Side chains at the interface of a gluconokinase minibinder

A phenylalanine, followed directly by a methionine and a proline, gives one stretch of this gluconokinase from Alphaproteobacteria a distinctly oily character. The enzyme is our target, and our binder is a helical miniprotein of 90 residues.

The target sequence: MRDLVIVMGVAGSGKTTVGAGLAEAAGWPFVEADAFHPDANREKMASGTPLTDEDRAGWISAITAHVAQSDAPRMVLACSALTRFVQARLVRDSGRVCRFVWLDVPADALRARMASRAGHFMPVSLLDSQLAALDVPDSAERINAMRPVSELVQMLQEALPSPDPA

The starting binder: MKYLTAEEQRELLKQFPEYIKAVREFLREEFAGFKLSEEDEKELEKAIDKFIEGTKFLFNNLLAGDISLDEFDEIFEIMLDRLKAEFKKQ

A model of the two together, with the target as the first chain:
Amino acid sequence: MRDLVIVMGVAGSGKTTVGAGLAEAAGWPFVEADAFHPDANREKMASGTPLTDEDRAGWISAITAHVAQSDAPRMVLACSALTRFVQARLVRDSGRVCRFVWLDVPADALRARMASRAGHFMPVSLLDSQLAALDVPDSAERINAMRPVSELVQMLQEALPSPDPA
Amino acid sequence: MKYLTAEEQRELLKQFPEYIKAVREFLREEFAGFKLSEEDEKELEKAIDKFIEGTKFLFNNLLAGDISLDEFDEIFEIMLDRLKAEFKKQ
Repeated sequence: MRDLVIVMGVAGSGKTTVGAGLAEAAGWPFVEADAFHPDANREKMASGTPLTDEDRAGWISAITAHVAQSDAPRMVLACSALTRFVQARLVRDSGRVCRFVWLDVPADALRARMASRAGHFMPVSLLDSQLAALDVPDSAERINAMRPVSELVQMLQEALPSPDPA
Repeated sequence: MKYLTAEEQRELLKQFPEYIKAVREFLREEFAGFKLSEEDEKELEKAIDKFIEGTKFLFNNLLAGDISLDEFDEIFEIMLDRLKAEFKKQ
């Protein structure tokens, strides 16, 4: 069965860098979830209106429609959407075996990344509290994301089953 | 670890007056060079309150993982540009 490796983590965890690196090293297609929000969802957020679960379903449908266009035995998705709803929809609709990888970043490294952004509208203590509340899937492979990308790629290739041969 | 509902996240945001204060002060500074009538200043205050509510929703989208930090910043700038455009027509 073809699979979908889902690289997850909070904002600032390096999902795109690790996911793209993993995909590039092995020649697998890479998908960035943020690119697939429908224009209507972006407009709702810009208008100050909260997204509903139906809006999120549209987002996930756009991702899974894109995934369906490829016959690759493995694809890599960088997605920070950690709600149970999103996770269940990816599992249900991707047409692939979903393998979750959680990028662990030490709190000090996250604070440093946040402190360097202009504006500083988010207090560091609020970030710590929100990170502690996030629900990581029990089945996720947890990886220390402070290692070099080449080491992370090797670790993931060893930890993940081989893709289904054609 | 459990995801907070949108309502639980809004309740948590009510406990962070420094964040809301910082956004409000930022908005006041952005409008400091605008010459506004008394009527327009009252309307700006209402518009700032609405902006703050939208920012709380956007922050919740970030926390839920619906958007990245870069997307948060982009949408925040769109919201700010729209707010400024409301008061440039005067």

That phenylalanine is the target's Phe121. Every structure and binding outcome here is a computer prediction, and none is measured. Each round makes one edit to the binder and compares it with the baseline, the best design so far. We begin from a design that cannot be placed reliably on the target.

Is complex formation favoured or disfavoured by L58Y, in helix 3? Result: disfavoured, in the prediction. Tyrosine is larger and more polar than leucine, but neither design has a dependable pose, so contacts cannot tell us why. We keep Leu58.

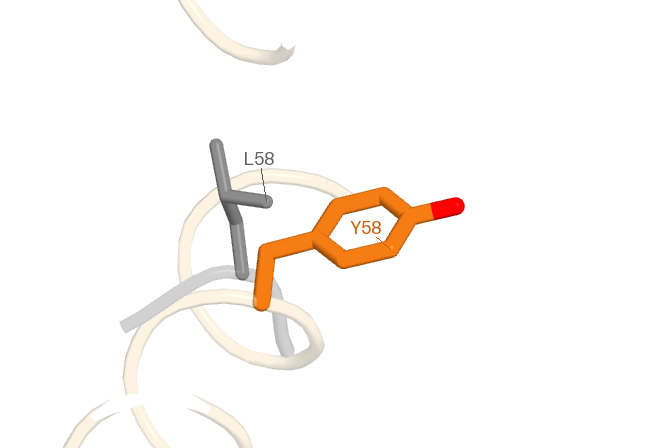
L58Y, with the old binder laid onto the new pose, the old side chain gray and the new orange; target residues, blue in other close-ups, are too distant to draw. These views use one predicted model apiece and draw its polar contacts as dashes; only those that persist from model to model count as bonds in the text.

How does F16L, in a binder loop, alter the interaction? Result: the predicted interaction is essentially unaltered. One hydrophobic side chain replaces another, and the binder's placement remains uncertain. Phe16 stays.

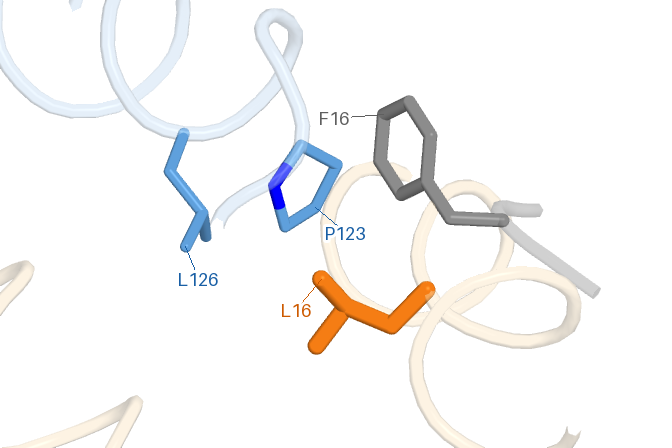
F16L, with target Pro123 and Leu126.

Is F57M, in helix 3, likely to gain or lose affinity? Result: likely neither; predicted affinity holds. The flexible methionine rests against target Gly48 and Pro50, but acquiring a definite pose brings no advantage here. We keep Phe57.

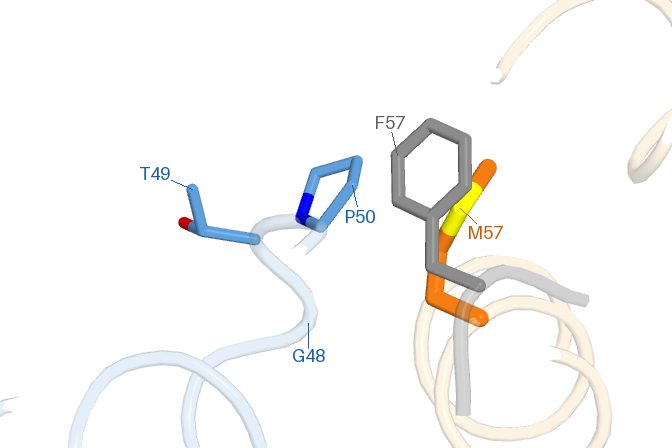
F57M, with target Gly48, Thr49 and Pro50.

Would E71L, in helix 4, be a gain or a loss? Result: a large predicted gain. Where the baseline has no settled pose, this variant sets Leu71 against target Asp34. A glutamate there would put two negative charges together, so relief of that repulsion is a plausible cause. E71L enters the baseline.

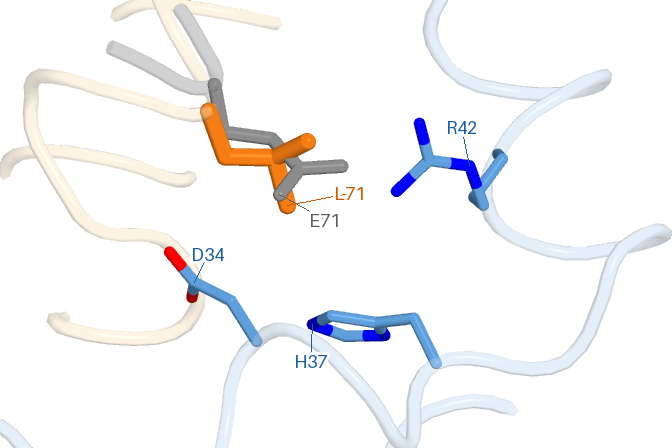
E71L, with target Asp34, His37 and Arg42.

Does D66R, in the loop before helix 4, cost us anything? Result: yes, a great deal of predicted binding. Binder Asp66 forms a salt bridge with target Arg56 and a backbone hydrogen bond to target His37. With arginine, the binder can no longer be placed reliably, probably because attraction to Arg56 becomes repulsion. Asp66 stays.

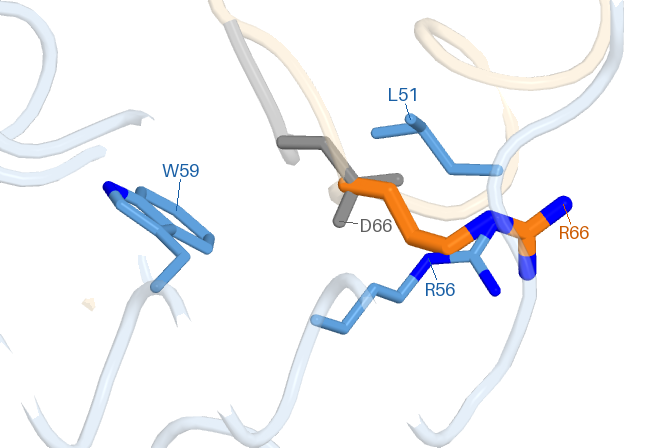
D66R, laid onto the earlier design's pose, with target Leu51, Arg56 and Trp59.

Does Y3F, in the binder's opening loop, favour or disfavour the complex? Result: neither; modelled formation is about the same. Without its hydroxyl, the ring still meets target Arg56 but leaves Phe85, while binder Gln15 parts from target Ser125. Those contacts seem dispensable here. We keep Tyr3.

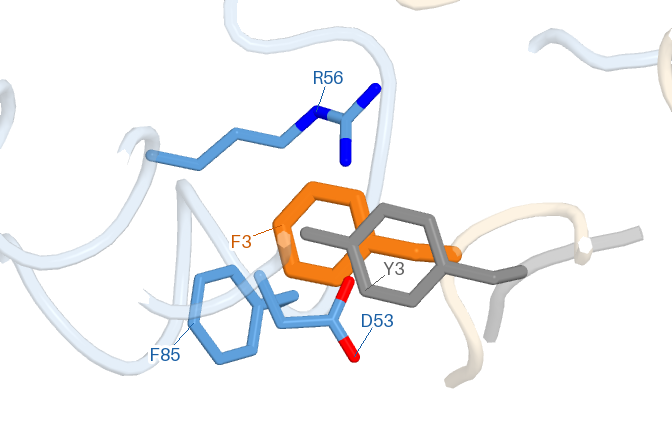
Y3F, with target Asp53, Arg56 and Phe85.

What does F26D, in helix 2, do to the interaction? Result: the computed interaction is diminished. Binder Phe26 lies against target Phe121, whereas aspartate only grazes the neighbouring His120. Binder Val23 and Phe76 lose Phe121 too, suggesting that a small, charged side chain breaks up a hydrophobic cluster. Phe26 stays.

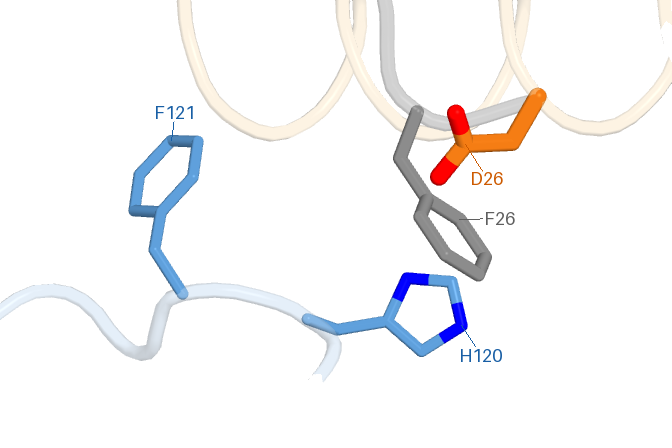
F26D, with target His120 and Phe121.

Should we expect I75A, in helix 4, to gain or lose affinity? Result: it is predicted to lose heavily. Binder Ile75 covers target Met45 and Ala46, while alanine reaches only Met45. Binder Leu71 and Ile78 pick up contacts on this patch, but apparently cannot replace the missing bulk. We keep Ile75.

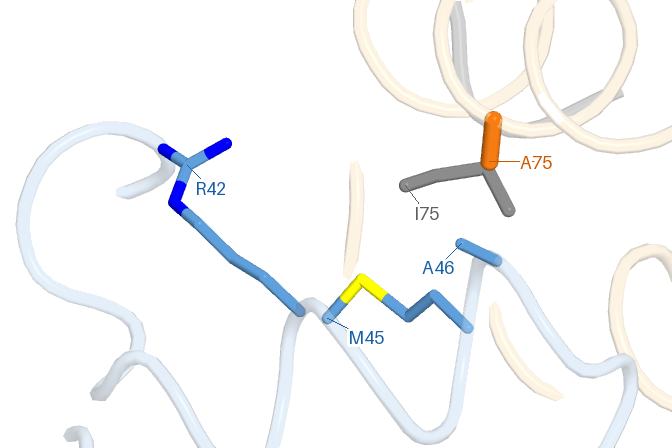
I75A, with target Arg42, Met45 and Ala46.

Is Y19L, in helix 2, a gain or a loss for binding? Result: a predicted gain. Both side chains sit against target Phe121 and Pro123, so the contact changes lie elsewhere. Among them, binder Phe59 moves from target Leu126 to Phe121, and binder Leu63 takes over target Met122 from Leu62. The smaller, wholly nonpolar leucine may let the helices settle better on this oily patch. Y19L joins the baseline.

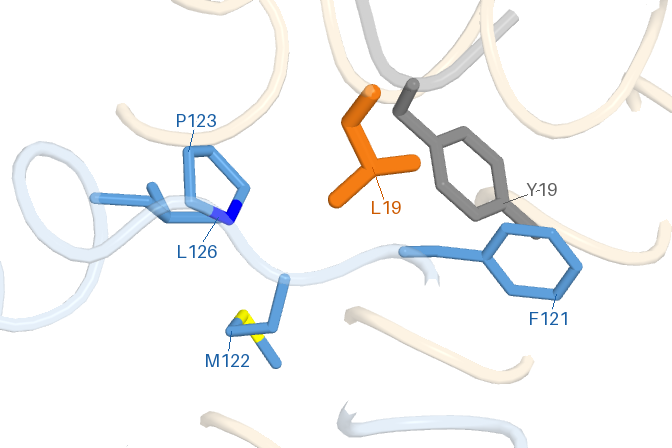
Y19L, with target Phe121, Met122, Pro123 and Leu126.

Does N61Y, in helix 3, cost us any binding? Result: yes, predicted binding falls. Binder Asn61 only brushes target Met45, Leu51 and Arg56. Tyrosine presses against the first two and hydrogen-bonds to the Leu51 backbone, yet binder Leu62 loses target Ala11, and binder Leu63 loses target Met122. The large ring may win its contacts by displacing its neighbours. Asn61 stays.

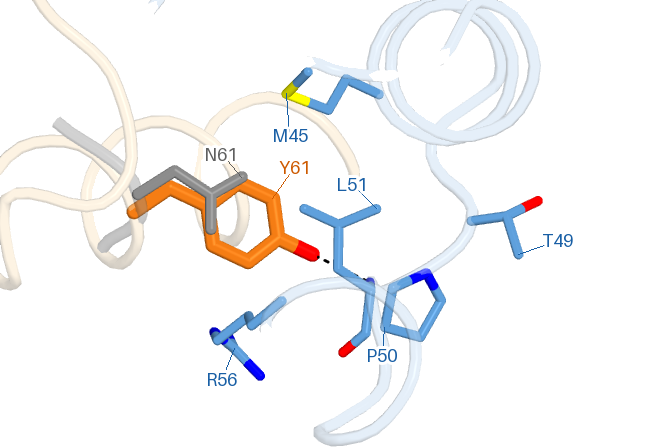
N61Y, with target residues including Met45, Leu51 and Arg56.

Is the complex favoured or disfavoured by G54N, in helix 3? Result: neither, by prediction. Asparagine turns glycine's glancing approach to target Gly48 into closer packing, while binder Leu58 loses target Met45. Such gains and losses may cancel. We keep Gly54.

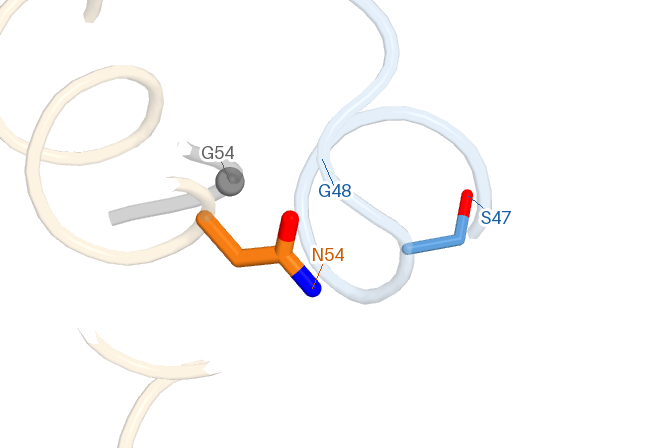
G54N, with target Ser47 and Gly48.

How does L62I, also in helix 3, change the interaction? Result: the modelled interaction is much the same. Leucine nestles against target Ala11, whereas its isomer skims target Ala11, Ala118, Met122 and Gln130. Either branching pattern seems acceptable, and Leu62 stays.

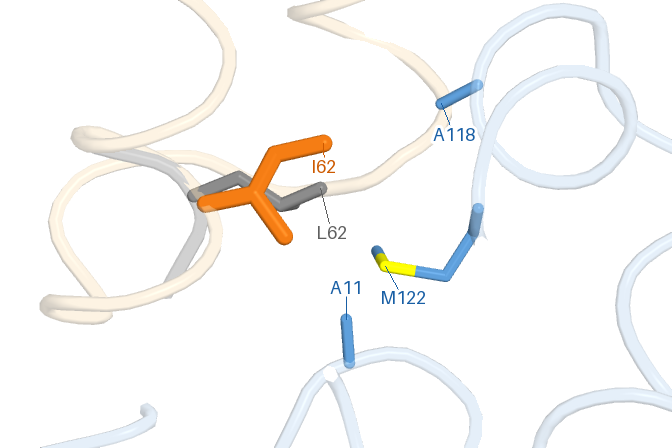
L62I, with target Ala11, Ala118 and Met122.

Is affinity likely to rise or fall with K56F, in helix 3? Result: it is predicted to rise. Lysine has no lasting target contact, and phenylalanine only just reaches target Leu126, so direct contacts explain little. Farther away, binder Met1 gains packing with target Thr83 and a backbone hydrogen bond to target Asp135, which hints at a shift in how the binder sits. We carry K56F forward.

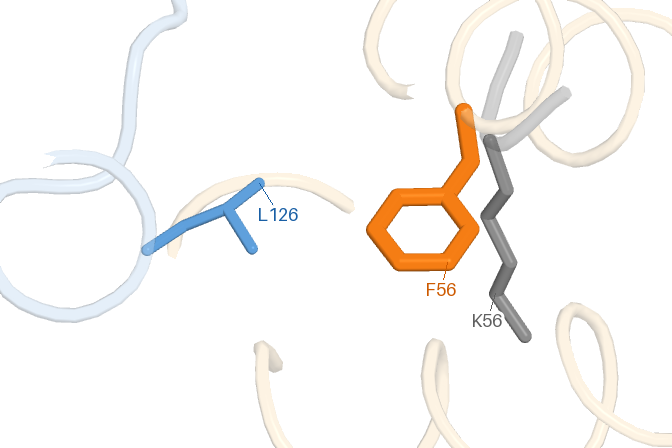
K56F, with target Leu126.

Would G65N, in the loop after helix 3, bring a gain or a loss? Result: a large predicted loss. Binder Gly65 lies lightly against target Trp59, Ser80, Ala81 and Leu82. Asparagine packs against Ser80 and Leu82 and hydrogen-bonds to Ser80, but binder Phe26, Phe59 and Asp73 lose target Arg117, Ala118 and Ser116, respectively. The loop may need glycine's small size or backbone freedom. Gly65 stays.

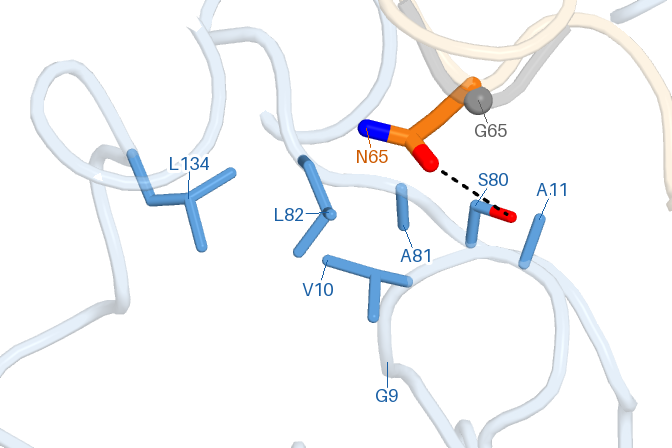
G65N, with target residues including Ala11, Ser80, Ala81 and Leu82.

Is there any cost to N61A, in helix 3? Result: no cost; predicted binding holds. Alanine gives up asparagine's faint contacts with target Met45, Leu51 and Arg56. Together with the tyrosine round, this suggests that position 61 contributes little itself but has limited room. We keep Asn61.

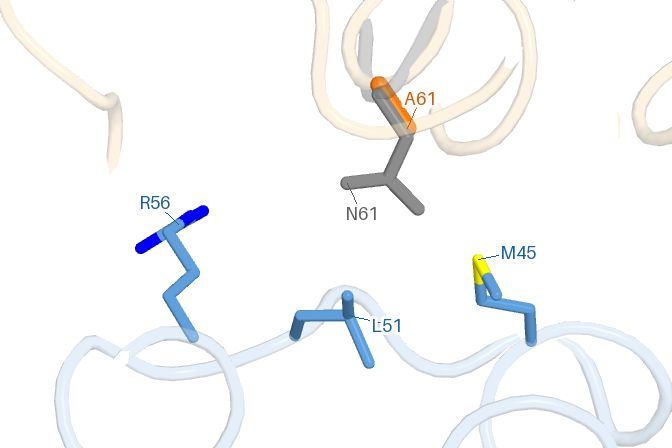
N61A, with target Met45, Leu51 and Arg56.

Does E74R, in helix 4, favour or disfavour complex formation? Result: neither; computed formation is about the same. A salt bridge with target Arg42 gives way to two neighbouring positive charges, so the contacts do not explain the tolerance. Perhaps water screens these long, mobile side chains. Glu74 stays.

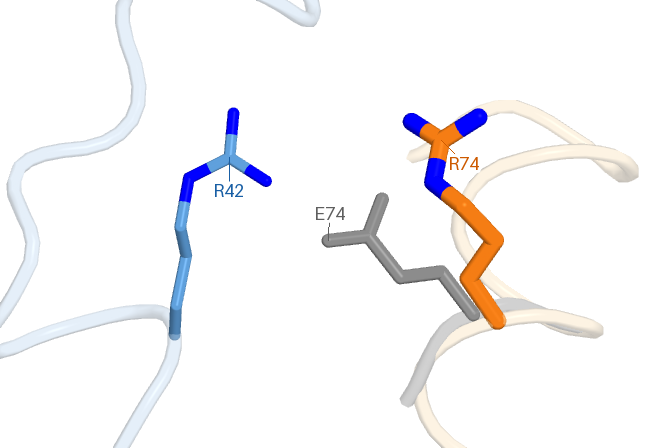
E74R, with target Arg42.

The best design overall carries E71L, Y19L and K56F. It has a confidently modelled interface and is predicted to bind far better than the start.

Its sequence: MKYLTAEEQRELLKQFPELIKAVREFLREEFAGFKLSEEDEKELEKAIDKFIEGTFFLFNNLLAGDISLDLFDEIFEIMLDRLKAEFKKQ

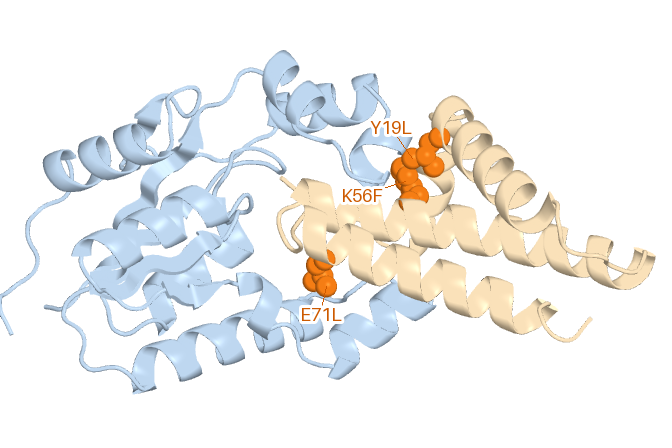
The whole final complex, with the target pale blue, the binder pale orange and the side chains changed by Y19L, K56F and E71L as orange spheres.

What, then, does this target want from a binder? The predictions favour hydrophobic cover on two patches. Around target Phe121, Met122 and Pro123, that means phenylalanine over aspartate at binder position 26 and leucine over tyrosine at 19, alongside binder Val23, Phe59, Leu63 and Phe76. At target Met45 and Ala46, it means the bulk of binder Ile75. Phenylalanine is also preferred to lysine at binder position 56, possibly for an indirect reason.

They also favour respecting particular charges: a neutral leucine at binder position 71 beside target Asp34, and an aspartate at 66 facing target Arg56. Salt bridges seem unequal in worth, since reversing the charge at binder position 74 changes little.

Finally, the predictions favour glycine at binder position 65 and a modest side chain at 61. They argue against an acid at 26 or 71, arginine at 66, trimming 75, and adding bulk at 61 or 65, even when that bulk brings a new hydrogen bond.